# Design review of a minibinder against a single-stranded DNA-binding protein

The site on this single-stranded DNA-binding protein from Betaproteobacteria posed the problem of covering a largely nonpolar surface, spread over strands and a helix, while accommodating the charged and polar side chains around it. Every complex described here was modelled, and every outcome is a prediction rather than a measurement.

Target sequence: MIVIEVEDKPVTEKPWQRDGRSGISRSQTAYAATYDTETGKLKRYPVETRIRLGQDQAPYAPGVYILSPTSIYVGEFDALAVSPKLIGFEDFMAMVAPVIQQQKKAG

Starting binder, 68 residues: GSERSEERFRRLLRRLKRIFGDIDNLDVDEIMELAREIEENFPPRQQFEVLQILVEFVDRLMERAARA

Structure prediction before any mutation:
């Protein structure tokens, strides 16, 4: 699982136009605690990334999040794909609570 | 001053690590309350450190469950 910090910066908006339609692409700057692909160890410094927002999605408040498992989906041609979705402390703990309860029953 | 605040954070961090180290006595409600307290009372850098510890422990739990 990857920890992500959303900075207190304005949402980036980029206008687009295609086939007579138009809209605004929206994204936020964030920093992700990623792992070295060769060693598997946590990198010393978080890496800058962009979090794309859906058309009707409210921006994430500045703060610290976890990359949700729902960020990974099966896309076109049955390929694994990534669409980053961020969850906070409370949602993260709600996701892990069943795992913790199963460990208590097993032990 | 700032040394006292850092010491308080380190003490909370050690408590969190101790809680996760005793898998048979995990209390989800206590963990949720502690995480919420840290989110409300500490700056993003310290929140980041706590959350990194939490995700690493959950990863270890998932690996143990997969091997069982």
């Amino acid at each position: 699982m990857i920890v992500i910090e959303v900075e207190d910066k304005p949402v980036t908006e980029k206008p687009w136009q295609r086939d007579g339609r138009s809209g605004i692409s929206r994204s936020q700057t964030a920093y992700a605690a990623t792992y070295d692909t060769e060693t598997g160890k946590l990198k010393r410094y978080p890496v800058e990334t962009r979090i794309r927002l859906g058309q009707d999605q409210a921006p994430y408040a500045p703060g610290v999040y976890i990359l949700s498992p729902t960020s990974i989906y099966v896309g076109e041609f049955d390929a694994l794909a990534v669409s980053p979705k961020l969850i906070g402390f409370e949602d993260f703990m709600a996701m892990v609570a069943p795992v913790i309860q199963q460990q208590k029953k097993a032990g | 001053g700032s040394e006292r605040s850092e010491e308080r954070f380190r003490r909370l961090l050690r408590r969190l690590k101790r809680i996760f180290g005793d898998i048979d006595n995990l209390d989800v409600d206590e963990i949720m309350e502690l995480a919420r307290e840290i989110e409300e009372n500490f700056p993003p850098r310290q929140q980041f450190e706590v959350l990194q510890i939490l995700v690493e422990f959950v990863d270890r739990l998932m690996e143990r469950a997969a091997r069982a």

At the start, the binder's third helix ran from the target's strand residues Val3, Val64 and Ile66 to its helical residues Phe92, Val96, Val99 and Ile100. The binder's second helix met target Phe89, Glu90 and Met93. Each mutant was compared with the reference, meaning the best design up to that point.

1. Val28Ser/Phe48Ile was predicted to be harmful. In the starting binder, Val28 on the second helix lay against target Ile100, and Phe48 on the third covered target Val3, Glu5, Ala33 and Val64. The mutant could not be placed reliably. Both mutations reduced nonpolar surface, a plausible cost, but their effects could not be separated.

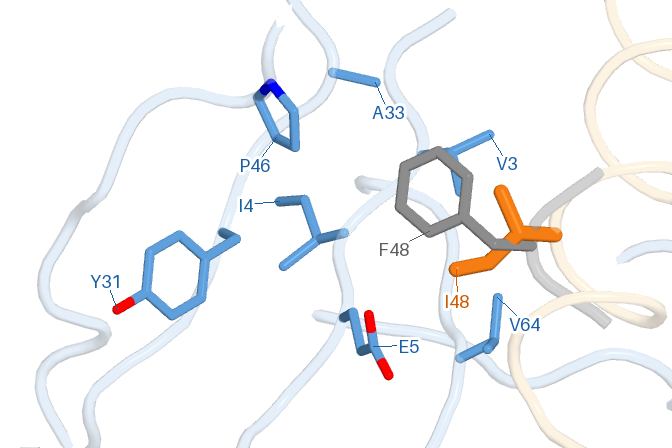
Phe48Ile near target Val3, Glu5, Ala33 and Val64, with the old side chain gray, the new one orange and target residues blue. In every panel, a dashed line is a polar contact in that particular model; the text counts only contacts that most of the models share.

2. Arg36Lys, in the second helix, was predicted to be harmless, with no gain, and was not kept. The arginine had formed a salt bridge with target Glu90. Lysine preserved the positive charge, but the model was too uncertain to show whether the bridge survived.

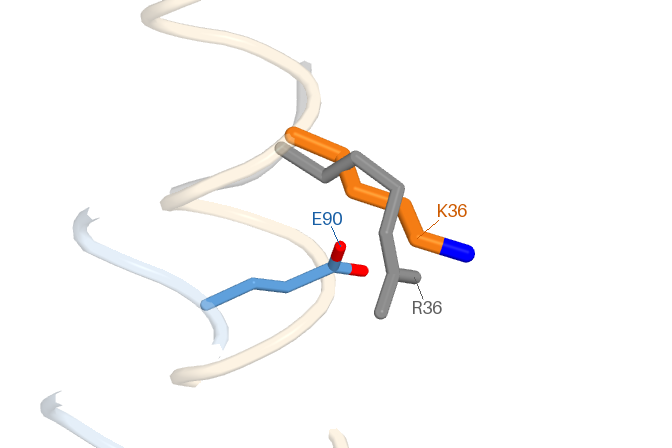
Arg36Lys beside target Glu90.

3. Leu51Lys/Val58Ala also came out as harmless in the prediction, leaving the reference unchanged. On the third helix, Lys51 lost target Ile66 but still touched Val3, Val64 and Phe89, and hydrogen-bonded to the Val64 backbone. Its long hydrocarbon stem may have stood in for leucine. Ala58 retained target Phe92 and Val96 but no longer reached Met1.

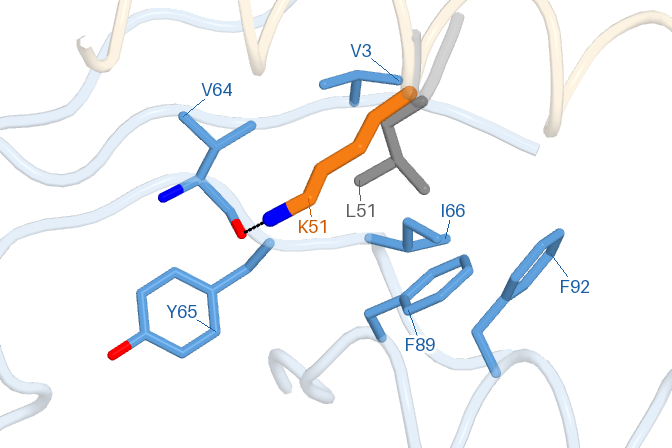
Leu51Lys among target Val3, Val64, Ile66 and Phe89.

4. Ala35Met/Leu54Met was predicted to be helpful and became the reference. These positions, on the second and third helices, touched target Phe89 both before and after. Binder Met32 gained contact with that ring, while Leu51 lost it. Flexible methionines may have fitted around it better, though neither mutation could be credited alone.

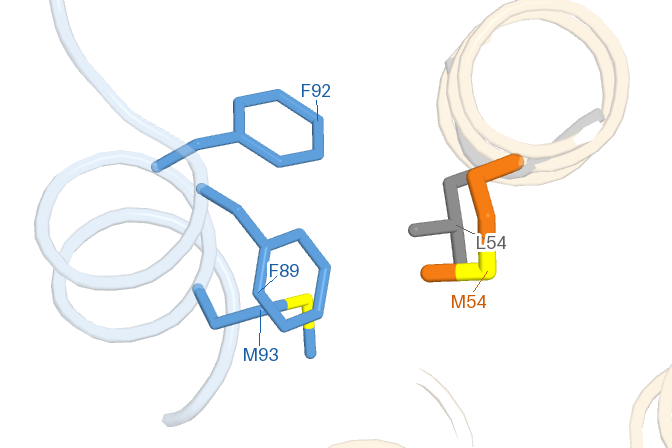
Leu54Met beside target Phe89, Phe92 and Met93.

5. The prediction for Phe48Val/Met54Arg was harmful. Binder Phe48 had spanned the target's strand patch and Pro46, and Met54 had rested on target Phe89. No dependable binding arrangement emerged, so shrinking the former and bringing a charge to the latter remained only possible explanations.

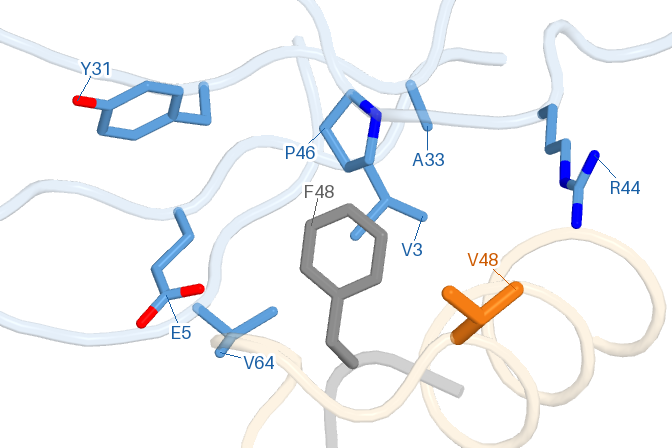
Phe48Val, laid onto the earlier design's pose, near target Val3, Ala33, Pro46 and Val64.

6. Leu51Asp/Ala65Thr was predicted to be harmful. Leu51 had sat against target Val3, Val64 and Ile66, whereas Ala65, near the end of the third helix, only grazed target Val99 and Gln103. The mutant's placement was uncertain. Burying a short, charged aspartate among nonpolar groups was a likely cost, although the threonine may have contributed.

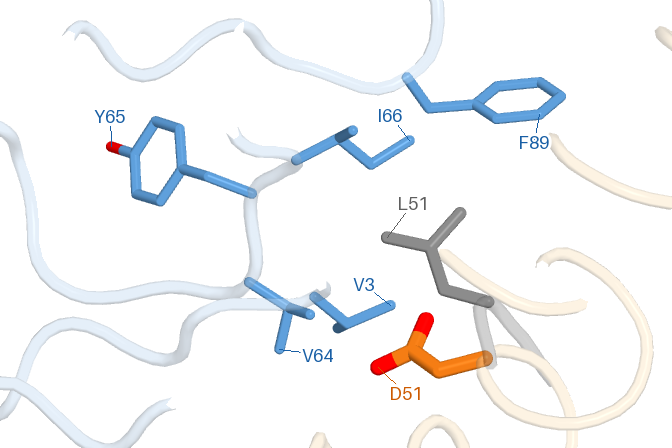
Leu51Asp, laid onto the earlier design's pose, among target Val3, Val64 and Ile66.

7. Leu51Val/Leu61Gln was computed to be harmless but no better, and was not adopted. Val51 kept leucine's target partners Val3, Val64 and Ile66, suggesting that a smaller nonpolar group sufficed. Farther along the third helix, Gln61 held target Ile100 but lost Gln103. The backbone hydrogen bond from binder Leu26 to target Lys104 also disappeared, without an evident net penalty.

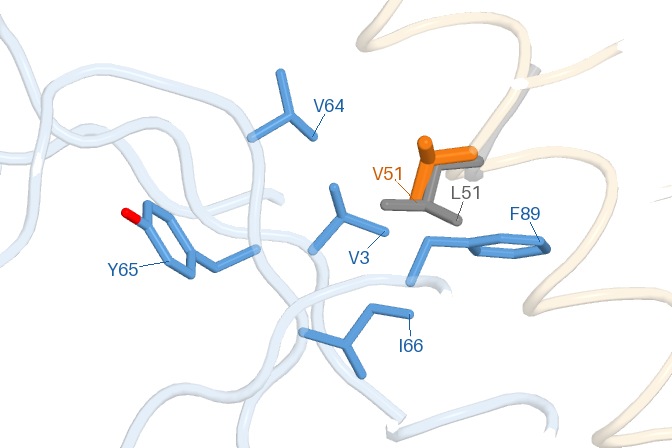
Leu51Val among target Val3, Val64 and Ile66.

8. Ile31Ala/Met54Phe was predicted to be helpful, and both mutations were carried forward. Where Met54 had touched target Phe89, the new ring reached target Ile66, Phe92 and Met93, bridging strand and helix. Ala31, on the second helix, largely withdrew from target Met93, which binder Phe20 and Val28 now met. The smaller residue may have made room for the ring, but neither change was tested alone.

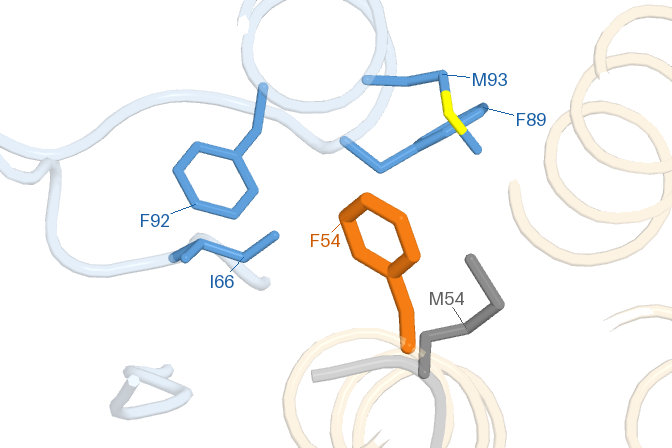
Met54Phe among target Ile66, Phe89, Phe92 and Met93.

9. For Val55Tyr/Asp59Val, the predicted effect was very harmful. In the middle of the third helix, Val55 had nestled against target Met1, Val3 and Ile66, and Asp59 had hydrogen-bonded to the backbone of target Met1. The mutant gave no trustworthy pose. Tyrosine may have been too bulky, and a valine side chain could not supply that hydrogen bond.

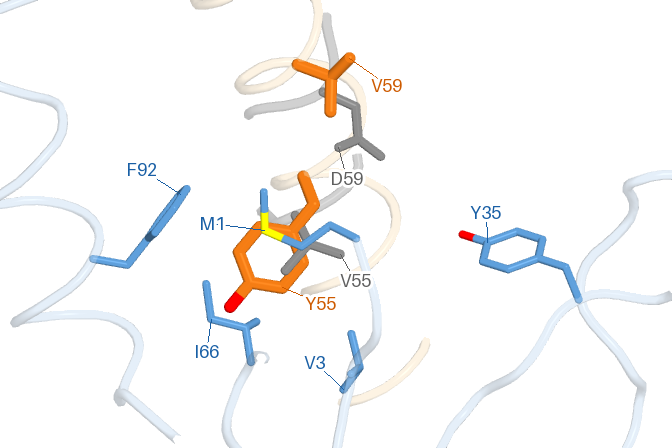
Val55Tyr/Asp59Val near target Met1, Val3, Tyr35 and Ile66.

10. Met62Ile alone was predicted to be very harmful. Methionine had reached from the third helix to target Val99, but isoleucine found no stable partner. Binder Leu61 also lost target Val99, and Phe57 lost target Ile100. Since both side chains are nonpolar, methionine's length and unbranched shape probably mattered.

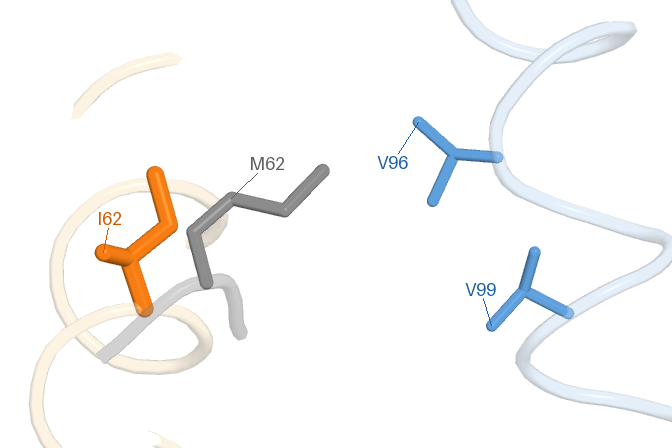
Met62Ile near target Val96 and Val99.

11. Ala65Leu was harmful in the prediction. Leucine touched target Gln103, as alanine had, but binder Leu61 and Met62 both lost target Val99, and Phe57 lost target Ile100. The added bulk seemed to disturb the neighbouring packing without winning a new partner of its own.

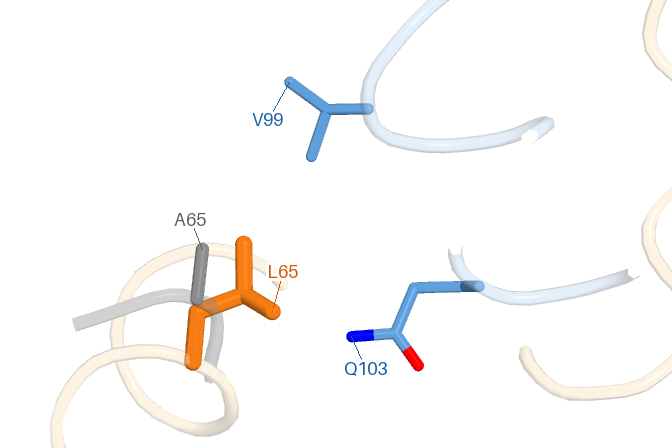
Ala65Leu beside target Val99 and Gln103.

12. Pro44Lys/Phe48Glu was predicted to be strongly harmful. Pro44, at the start of the third helix, had merely brushed target Glu5 and Val64, while Phe48 had covered the strand patch. The new complex could not be modelled with confidence. Swapping the ring for a negative charge near target Glu5 was a plausible cause, though losing the proline may also have counted.

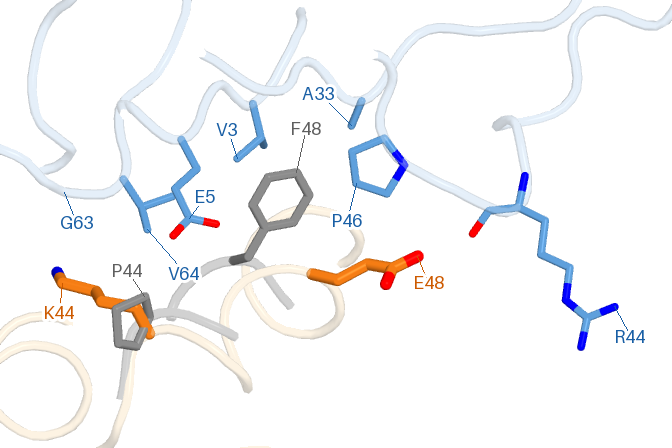
Pro44Lys/Phe48Glu, laid onto the earlier design's pose, near target Val3, Glu5, Pro46 and Val64.

13. Val55Glu/Arg64Asn was likewise predicted to be very harmful. Val55 had occupied the nonpolar patch of target Met1, Val3 and Ile66, and Arg64, late in the third helix, had lain against target Gln103 and hydrogen-bonded to it. With no reliable pose, a buried glutamate and asparagine's shorter reach both remained suspects.

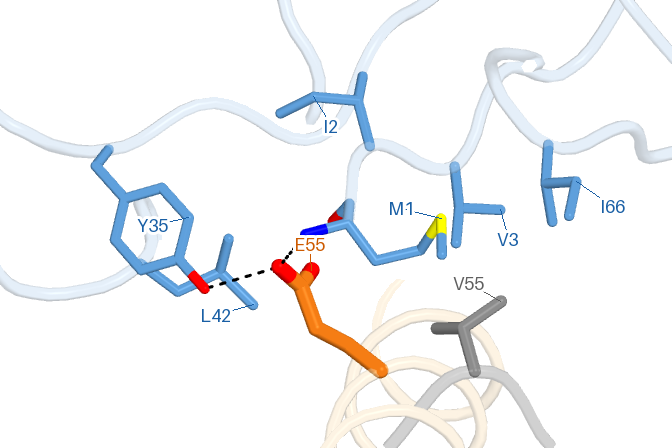
Val55Glu among target Met1, Val3, Tyr35 and Ile66.

14. Met32Thr was predicted to be very helpful and gave the new reference. On the second helix, threonine kept contact with target Glu90 and gave up Met93. Binder Phe54 gained target Val96, while binder Glu39 came close to the like charge of target Glu90. The smaller side chain may have let Phe54 settle better, but the contacts did not fully explain so large a gain.

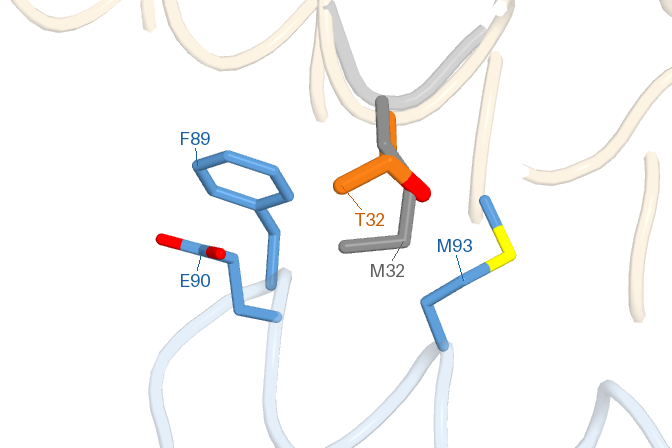
Met32Thr beside target Phe89, Glu90 and Met93.

15. Asp24Asn/Leu26Ile, in the loop before the second helix, was predicted to be harmful. Position 24 stayed at the margin of the interface, and Ile26 added contact with target Ile100 while keeping its backbone hydrogen bond to target Lys104. However, binder Phe20, Leu51 and Phe54 lost target Met93, Phe89 and Val96, respectively, which may have outweighed the local gain.

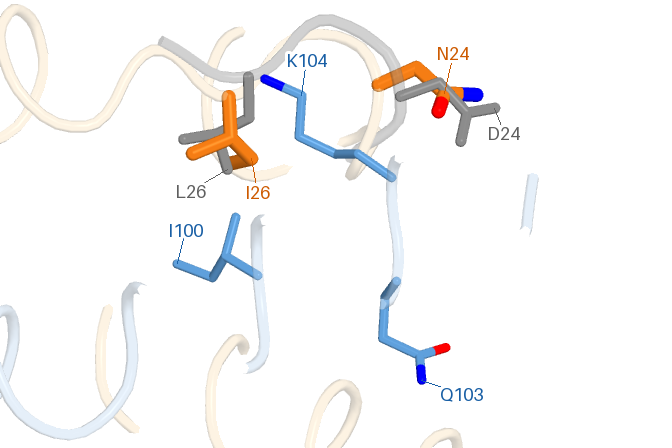
Asp24Asn/Leu26Ile near target Ile100, Gln103 and Lys104.

16. Ala65Leu, now on the reference containing Thr32, was predicted to be very harmful. Position 65 switched from target Gln103 to Val99, which binder Met62 lost, and both Phe54 and Val58 parted from target Val96. As in mutant 11, a larger residue here appeared to loosen packing farther back along the helix.

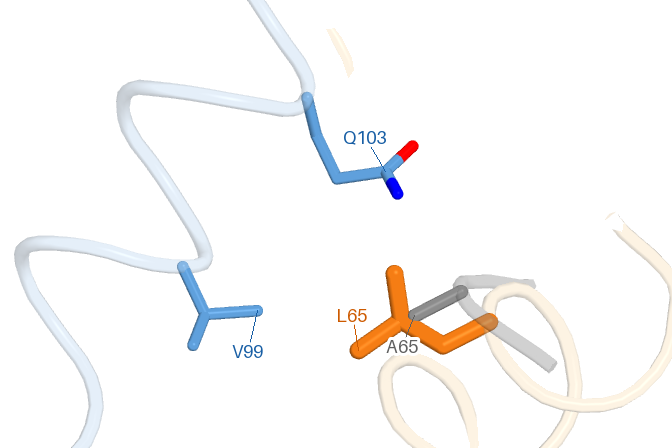
Ala65Leu near target Val99 and Gln103.

17. The combination Leu26Ile/Ala65Leu was also very harmful by prediction. Ile26 again picked up target Ile100, and Leu65 traded target Gln103 for Val99, but the contacts lost in mutant 15 were lost here too. Because Ala65Leu alone had fared similarly, it could have accounted for much of the damage.

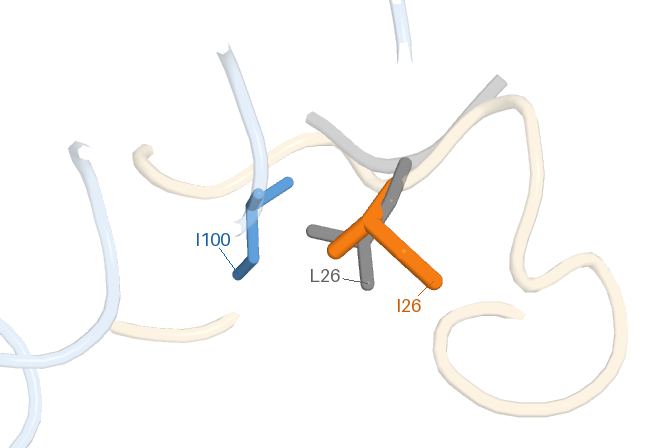
Leu26Ile beside target Ile100.

18. Leu61Ile/Met62Ile was predicted to be strongly harmful. Both binder positions let go of target Val99: Ile61 retained target Ile100 and Gln103, and Ile62 only skimmed target Met1. This echoed mutant 10, so Met62Ile may have been enough, and the cost of Ile61 remained unknown.

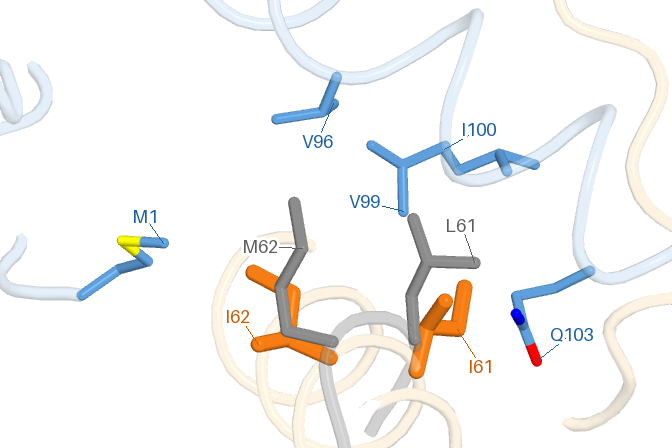
Leu61Ile/Met62Ile near target Met1, Val99, Ile100 and Gln103.

The best design overall was mutant 14, which carried Ile31Ala/Met32Thr/Ala35Met/Leu54Phe relative to the start. It was predicted to be far better than the starting binder, and its interface was modelled with confidence.

Final binder: GSERSEERFRRLLRRLKRIFGDIDNLDVDEATELMREIEENFPPRQQFEVLQIFVEFVDRLMERAARA

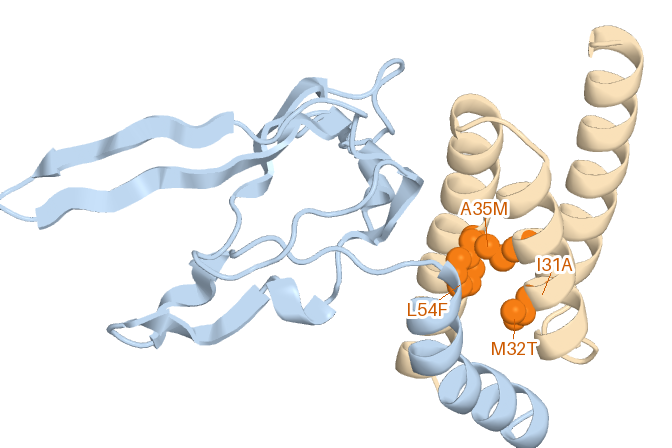
The whole final complex, with the target pale blue, the binder pale orange and side chains that differ from the start as orange spheres.

On the target's strands, the predictions favored a nonpolar binder face: aromatic Phe48 over target Val3, Ala33, Pro46 and Val64, and compact Val55 against target Met1, Val3 and Ile66. Binder position 51 was more forgiving, accepting valine or lysine in paired mutations. Toward the target's helix, they favored Phe54 reaching target Phe89, Phe92, Met93 and Val96, together with small residues at binder positions 31 and 32, Met35 on target Phe89, and long, flexible Met62 on target Val99. Among the gains, only Thr32 was isolated. Polar contacts completed the modelled interface, with binder Arg36, Gln52 and Arg64 meeting target Glu90, Tyr35 and Gln103, respectively.

The predictions argued most directly against isoleucine at binder position 62 and leucine in place of the small Ala65. On the weaker evidence of paired mutations, they also disfavored replacing Phe48, placing acids at 51 or 55, arginine at 54 or tyrosine at 55, and altering the loop with Asp24Asn/Leu26Ile.